Side-chain replacements in a minibinder against a DUF3846 protein

The target is a DUF3846 domain-containing protein from Actinomycetes, and the binder is a 93-residue minibinder. All structures and outcomes described here are computed, and none is measured in the laboratory.

Target sequence: MSNKTFDLDARTQMPSLYDPDVANDALEAFVEPDDRLAGGLAFLFCDADGRLLQPVLVADVPDPPSEEQRWTAIRWATALCEMVSDEHSGPLGLVMAMVRETGPVSDEDRAWHQVALEACAEAEVPLIGMHLVTLDGALVLPTASRAA

Starting design: MSREMRREIEDIVREALEEGATELTVEYERTKDGGIYADAATIRFKLGGRRYFLLGETFSEDEEAEETEDNRPLARLLKATFDYILRYVRAAR

Predicted complex (target, then binder):
């Protein structure tokens, strides 16, 4: 057996966050019910292959937020992604989730999604997916649909 | 879990508490899939009016976690993430 199986290849056995079911499962594991009652934003940073590197939860986000507040919150995450991206980690990707007590998906969630797309494009951070986490579970927002 | 990751976690806990963090917990879990052990510590705390969670994770083929080149970037990433949180909190004061 080779000791080399524990390098970056050891992480290839982890599921990829590019699969939205994997991202939903990760969010449910890291975002506790009390976090969902409190509300906030969750970010999952991953490598180029979608392997989870670091989750971060941030509470104390205004509800409803102004557009400026949405940009401030997401730019915090993209700035972190830029800062911790280095030669040994490579470029980071981002899964973002709104965290709150109840659904369903609403126009407020679509407003967050739009800012996330724009801020990630500005920062050249791949936005892998946009999700909503509630007491009922985690779900992914559609990326290509204009229909309700 | 590797000694380097354990050391970073211990340092993070100490620094967070020195900075005034509350509600601090560390939860450890070991899982095995396909012959690979994953040791994960979830660090949770409230600091500067915000709640954070962070993950310290290492991988090994043996039940004993070892220092390897593969695990060092993970410890570095955890430290960098926490250092960014501290810089943010200090700038907001």
């Amino acid at each position: 057996m080779s000791n080399k199986t524990f390098d970056l290849d050891a992480r290839t056995q982890m599921p990829s966050l590019y699969d939205p079911d994997v991202a939903n499962d990760a969010l449910e594991a890291f975002v506790e019910p009390d976090d969902r009652l409190a509300g906030g934003l969750a970010f999952l940073f991953c490598d180029a292959d979608g392997r989870l590197l670091q989750p971060v939860l941030v509470a104390d986000v205004p509800d409803p937020p102004s557009e400026e507040q949405r940009w401030t919150a997401i730019r915090w995450a993209t700035a972190l992604c830029e800062m911790v991206s280095d030669e040994h980690s490579g470029p980071l990707g981002l899964v973002m989730a709104m965290v709150r007590e109840t659904g369903p998906v609403s126009d407020e969630d679509r407003a967050w999604h739009q800012v996330a797309l724009e801020a990630c494009a500005e920062a050249e951070v791949p936005l892998i997916g946009m999700h909503l986490v509630t007491l009922d579970g985690a779900l992914v927002l559609p990326t290509a649909s204009r229909a309700a | 879990m590797s000694r380097e990751m354990r050391r970073e976690i211990e340092d993070i806990v100490r620094e967070a508490l020195e900075e005034g963090a509350t509600e601090l917990t560390v939860e450890y879990e070991r899982t095995k899939d396909g012959g690979i052990y994953a040791d994960a510590a979830t660090i949770r705390f409230k600091l500067g009016g915000r709640r954070y969670f962070l993950l310290g994770e290492t991988f090994s083929e043996d039940e004993e976690a070892e220092e390897t080149e593969d695990n060092r970037p993970l410890a570095r990433l955890l430290k960098a993430t926490f250092d960014y949180i501290l810089r943010y909190v200090r700038a907001a004061r």

In the starting design, binder strand 3 lies along the target strand around Q54 to V58. Binder helix 2 rests on a hydrophobic helical face formed by target W76, A79, L80, M83 and V84. From strand 2, binder R44 reaches the acidic target residues E32 and D35, while binder F59, D70 and their neighbors meet the target's N-terminal region. Each candidate is compared with the parent sequence, meaning the best design at that point.

1. Y84Q replaces a helix 2 tyrosine that lies against target W76, A79, L80 and M83 and hydrogen-bonds to the W76 backbone. The candidate is expected to be a much stronger binder and becomes the parent sequence. Glutamine keeps these contacts except A79, and its own backbone also bonds to W76. Binder Y88 loses W76, but strand 3 gains: R51 forms a salt bridge with target D60, Y52 meets target V58, and F53 pairs its backbone with target L57. A slimmer, flexible side chain may let helix and strand settle together.

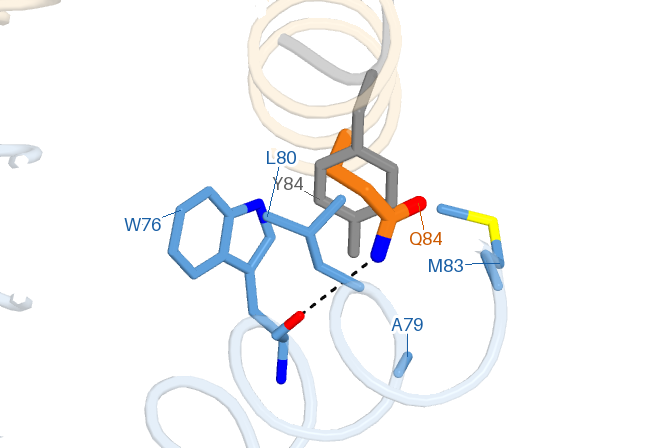
Y84Q is shown with the old side chain in gray, the new one in orange, and target W76, A79, L80 and M83 in blue. Each close-up shows one of several predicted models, with close polar atoms joined by dashes; only those that persist from model to model count as bonds in the text.

2. Q84M exchanges that glutamine, which touches target W76, L80 and M83, for a nonpolar residue of similar size. The replacement is predicted to be tolerated without gain, so Q84 stays. Methionine adds contact with target A79 but gives up the side-chain hydrogen bond to the W76 backbone. Shape and flexibility therefore seem to matter more here than the amide group.

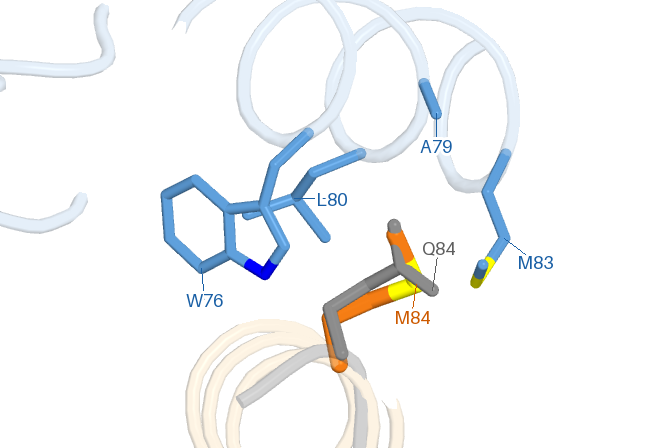
Q84M is shown beside target W76, A79, L80 and M83.

3. T81Y puts an aromatic ring in place of a helix 2 threonine that rests on target W76 and L80. It underperforms by a wide margin in silico and is dropped. No reliable bound arrangement emerges, so the new contacts are unknown. One plausible explanation is that tyrosine is too large for the space between the two helices.

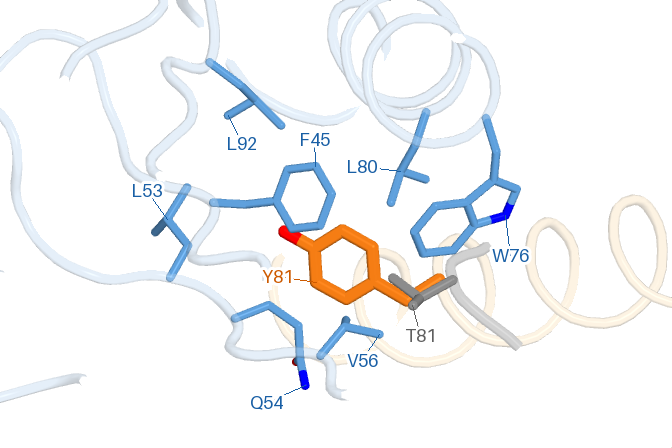
T81Y appears with target residues including Q54, V56, W76 and L80.

4. F53K changes a strand 3 phenylalanine that contacts target F30, P55 and L57 and shares a backbone hydrogen bond with L57. This is expected to enhance affinity, and the parent sequence now carries both Y84Q and F53K. Lysine loses P55 but retains the rest, adding salt bridges to target E32 and D35 and a hydrogen bond to the F30 backbone. Among other adjustments, binder R50 gains target D60 and V61, while binder R51 loses a salt bridge to target D35. Lysine probably suits this boundary because its hydrocarbon stem covers hydrophobic surface while its charged tip reaches the acids.

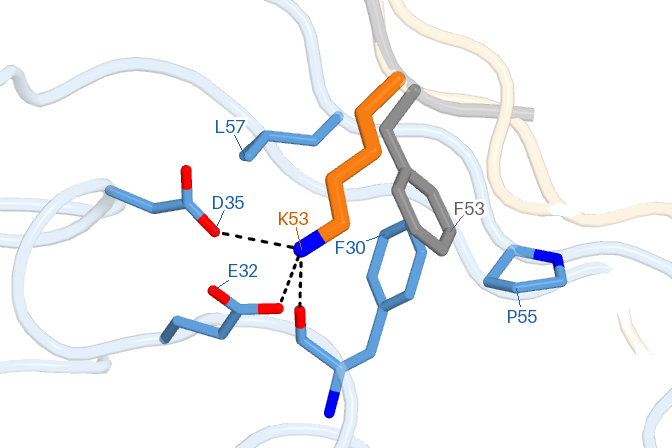
F53K is drawn among target F30, E32, D35, P55 and L57.

5. L55Q alters a strand 3 leucine that touches target P55 and bonds through its backbone to target Q54. The computed effect is neutral, and leucine is retained. Glutamine preserves both interactions, although binder R50 loses target D60 and V61. A backbone hydrogen bond needs no particular side chain, which may explain the tolerance.

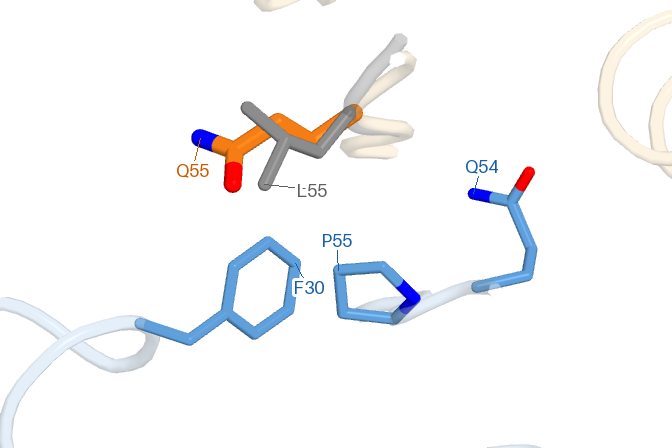
L55Q is shown near target F30, Q54 and P55.

6. F59Y adds a hydroxyl to the strand 3 ring that lies against target R11. The candidate performs like the parent sequence in silico and is not adopted. Tyrosine contacts target F6 instead of R11, apparently trading one N-terminal contact for another of similar value.

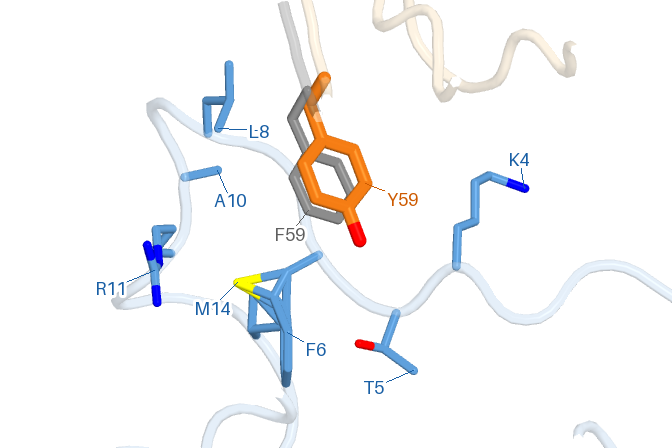
F59Y appears with target residues including F6, A10 and R11.

7. L77F enlarges a helix 2 leucine seated among target L53, Q54, V84 and L92. Predicted affinity is essentially unchanged, so L77 remains. Phenylalanine keeps those neighbors and also reaches target F45 and L80, while binder D70 picks up target D9 and A10. This largely hydrophobic site seems to have room for a ring, but additional contacts need not make a better design.

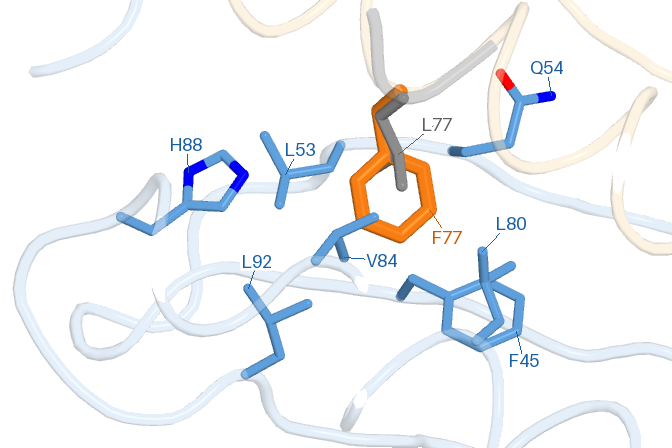
L77F is drawn with target F45, L53, Q54, L80, V84, H88 and L92.

8. Y88Q replaces a helix 2 tyrosine that, in the parent sequence, touches target T72 and W76. The change is computed to be neither favorable nor unfavorable and is left behind. Glutamine still meets W76 and hydrogen-bonds to the T72 backbone, which may compensate for the missing ring.

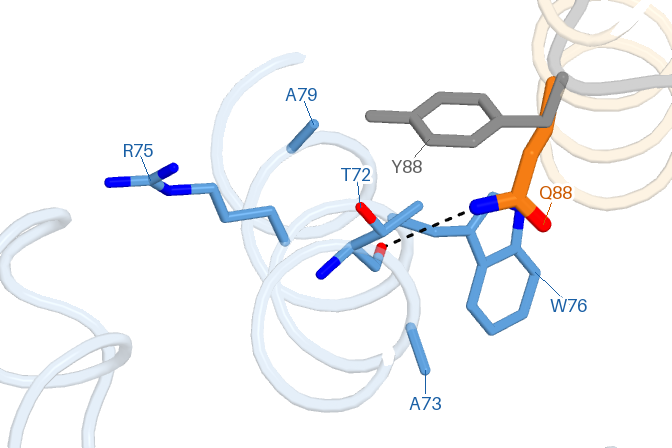
Y88Q is shown with target residues including T72, R75 and W76.

9. L54H introduces histidine where a strand 3 leucine rests on target V56. It is expected to reduce affinity, and leucine stays. Histidine still touches V56 and the backbone of binder Q84 gains a bond to target W76, but binder R50 loses target D60 and V61. That same loss accompanies the neutral L55Q, so a likelier cause is the poor match between a polar ring and nonpolar valine.

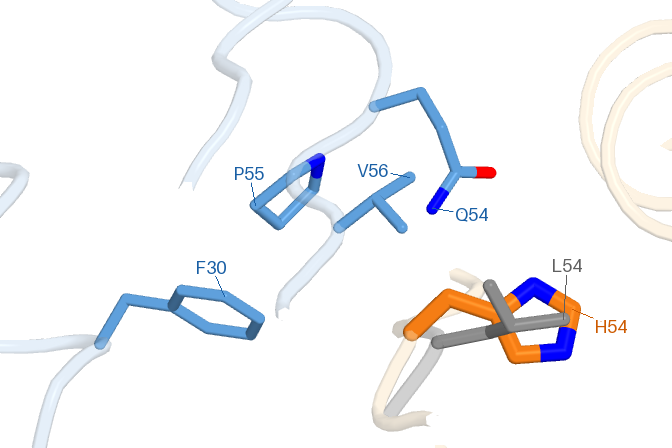
L54H appears beside target F30, Q54, P55 and V56.

10. I85P places proline in helix 2, at an isoleucine that contacts target W76. The replacement is predicted to be severely damaging and is discarded. Proline only grazes W76, and the binder shifts. Strand 3 gains some contacts, but binder L74 and L77 leave target L53, and binder T81 leaves target Q54. Proline lacks the amide hydrogen needed for helical hydrogen bonding, so it probably distorts the helix.

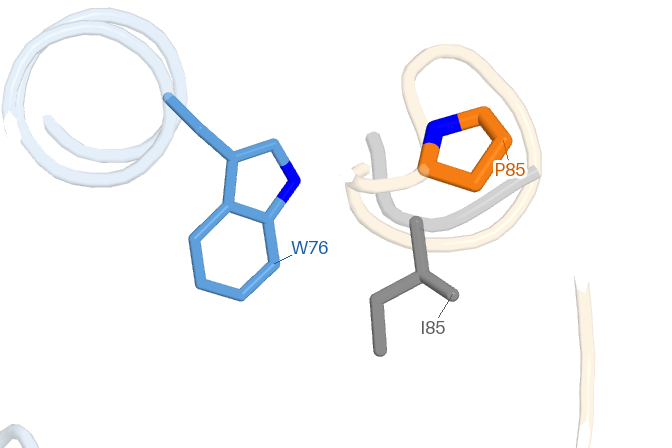
I85P is shown next to target W76.

11. L78Q changes a helix 2 leucine that has only marginal contact with target Q54. This candidate is expected to be a weaker binder and is not kept. The glutamine's backbone bonds to Q54, and binder L55 gains interactions with target F30 and P55, while binder R50 loses its bond to target D60. These contacts do not readily explain the result. Leucine may instead be supporting the binder's own hydrophobic core.

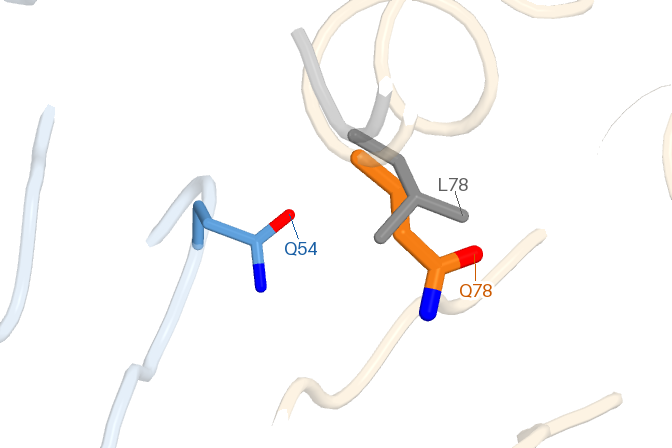
L78Q is drawn alongside target Q54.

12. D70H swaps a loop aspartate, which just brushes target R11, for histidine. In silico the two designs are level, and D70 is retained. Histidine contacts target D9, and binder L74 meets target R11. Such contacts at the rim of the interface probably contribute little.

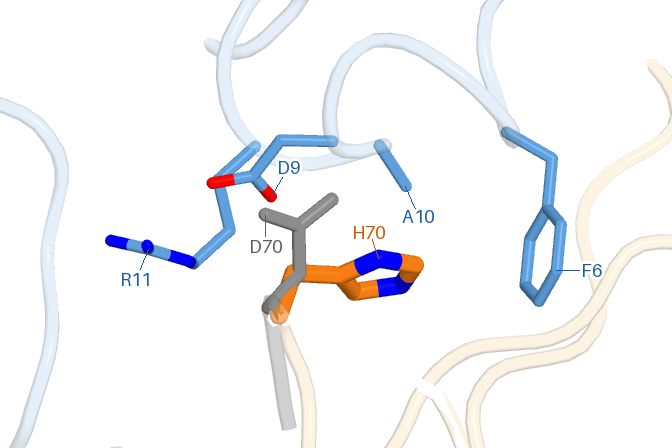
D70H appears with target F6, D9, A10 and R11.

13. Q84F puts phenylalanine at the helix 2 position where glutamine lies against target W76, L80 and M83. It is computed to be unfavorable, so glutamine remains. The ring adds target A79, but the binder moves, with its T81 losing target W76 and its Y88 losing target T72. Taken with the starting tyrosine, this suggests that a rigid ring here interferes with the seating of the helix.

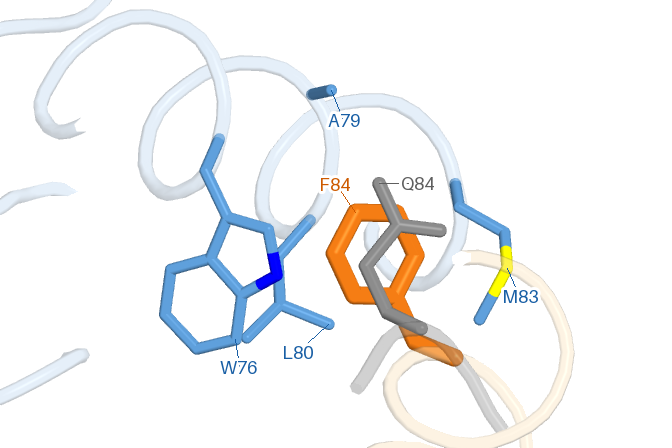
Q84F is shown against target W76, A79, L80 and M83.

14. D70E lengthens the acidic loop residue that skims target R11. No real change in affinity is expected, and the parent sequence stands. Glutamate touches target D9, A10 and R11 and hydrogen-bonds to the backbones of A10 and R11. Its charge also sits near that of D9, and repulsion or the cost of ordering a loop may cancel the gains.

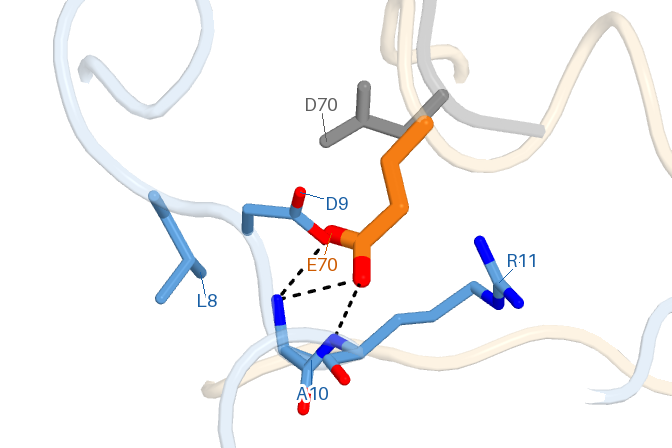
D70E is drawn near target L8, D9, A10 and R11.

15. L74R brings a positive charge to a helix 2 site where leucine touches target L53. The replacement is predicted to be tolerated, with no advantage, and is not carried forward. Arginine keeps L53 and bonds to the backbone of target L52, while binder Y88 gains target R75. The new charge lies close to target R11, which may offset any benefit.

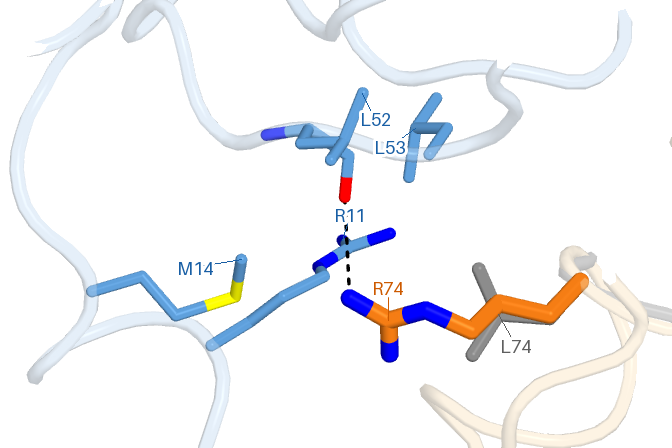
L74R appears among target R11, M14, L52 and L53.

16. Q84P substitutes proline for the helix 2 glutamine facing target W76, L80 and M83. It is expected to reduce affinity sharply and is set aside. Proline retains L80 and M83 but loses W76, as does binder T81, and binder R50 loses target D60 and V61. As at position 85, a disturbed helix is the likely cause, perhaps compounded by proline's short reach.

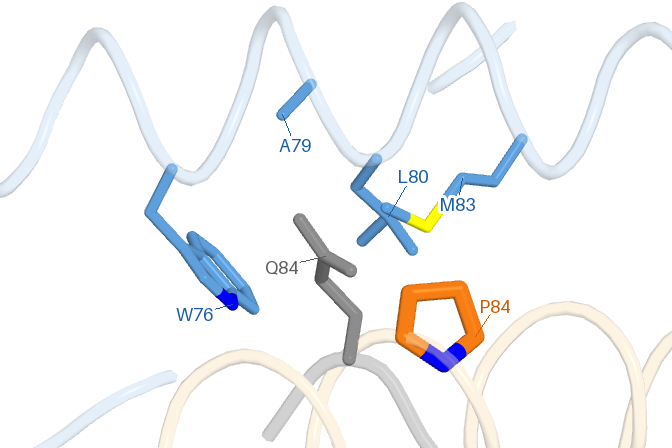
Q84P is shown with target W76, A79, L80 and M83.

17. R44K exchanges one basic residue for another on strand 2, where arginine forms salt bridges with target E32 and D35. The candidate roughly matches the parent sequence in silico, and arginine stays. Lysine makes no persistent target contact, although binder D70, L74 and Q84 gain interactions elsewhere. With binder K53 engaging the same acids, the bridges from position 44 may be dispensable.

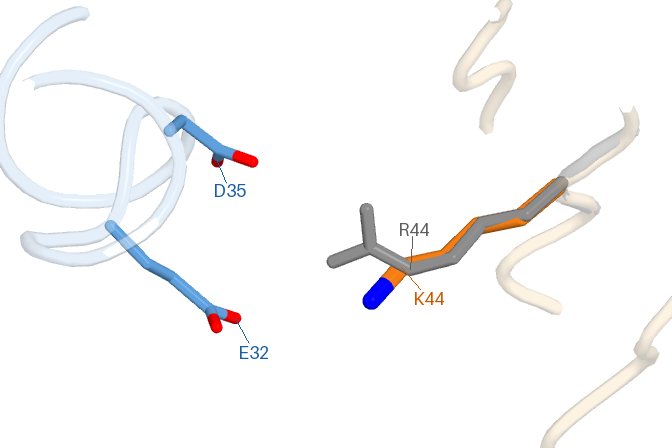
R44K is drawn with target E32 and D35.

18. L55M replaces the strand 3 leucine that rests on target P55 and bonds by its backbone to target Q54. Expected affinity is about the same, so the parent sequence is unchanged. Methionine keeps both interactions and reaches target F30, while binder R50 loses target D60 and V61. As with glutamine here, the preserved backbone bond may count for more than the side chain.

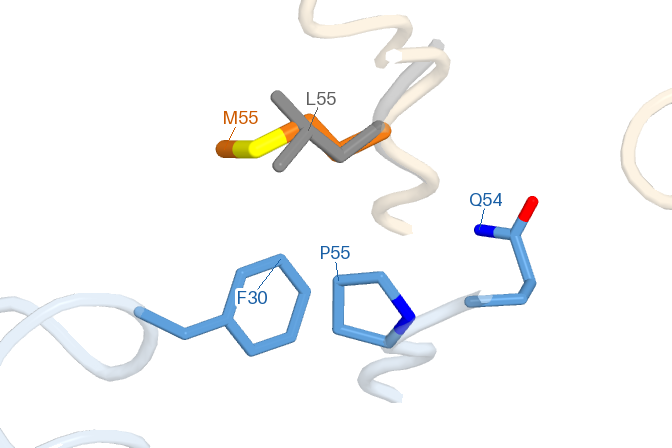
L55M appears beside target F30, Q54 and P55.

The best design of the series carries Y84Q and F53K. It is expected to be a much stronger binder than the starting design, and its interface is predicted with confidence.

Final design: MSREMRREIEDIVREALEEGATELTVEYERTKDGGIYADAATIRFKLGGRRYKLLGETFSEDEEAEETEDNRPLARLLKATFDQILRYVRAAR

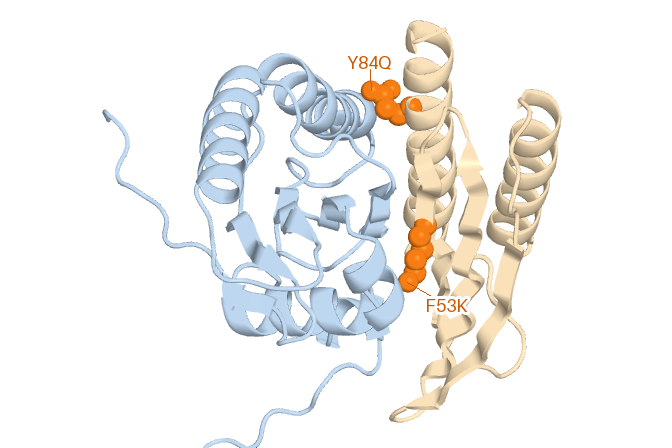
The final complex shows the target in pale blue and the binder in pale orange, with binder K53 and Q84 as orange spheres.

Against this target, the predictions favor a binder that pairs a strand with the target's L53 to A59 segment and lays a helix across target W76, L80, M83 and V84. Along the binder strand, positions 51, 53 and 55 supply backbone hydrogen bonds, and R50 and R51 engage the region around target D60. Position 53 does better with lysine than with phenylalanine, probably because lysine can both touch target F30 and reach E32 and D35. Position 54 favors hydrophobic leucine over histidine opposite target V56.

On the binder helix, the predictions favor a flexible, nonaromatic residue at 84, either glutamine or methionine. They also favor compact threonine at 81, isoleucine at 85 and leucine at 78, and they accept leucine or phenylalanine at 77. Binder positions 44, 55, 59, 70, 74 and 88 tolerate the replacements tried without predicted gain. The choices to avoid are proline within helix 2, aromatic rings at 81 or 84, and polar replacements for the leucines at 54 and 78.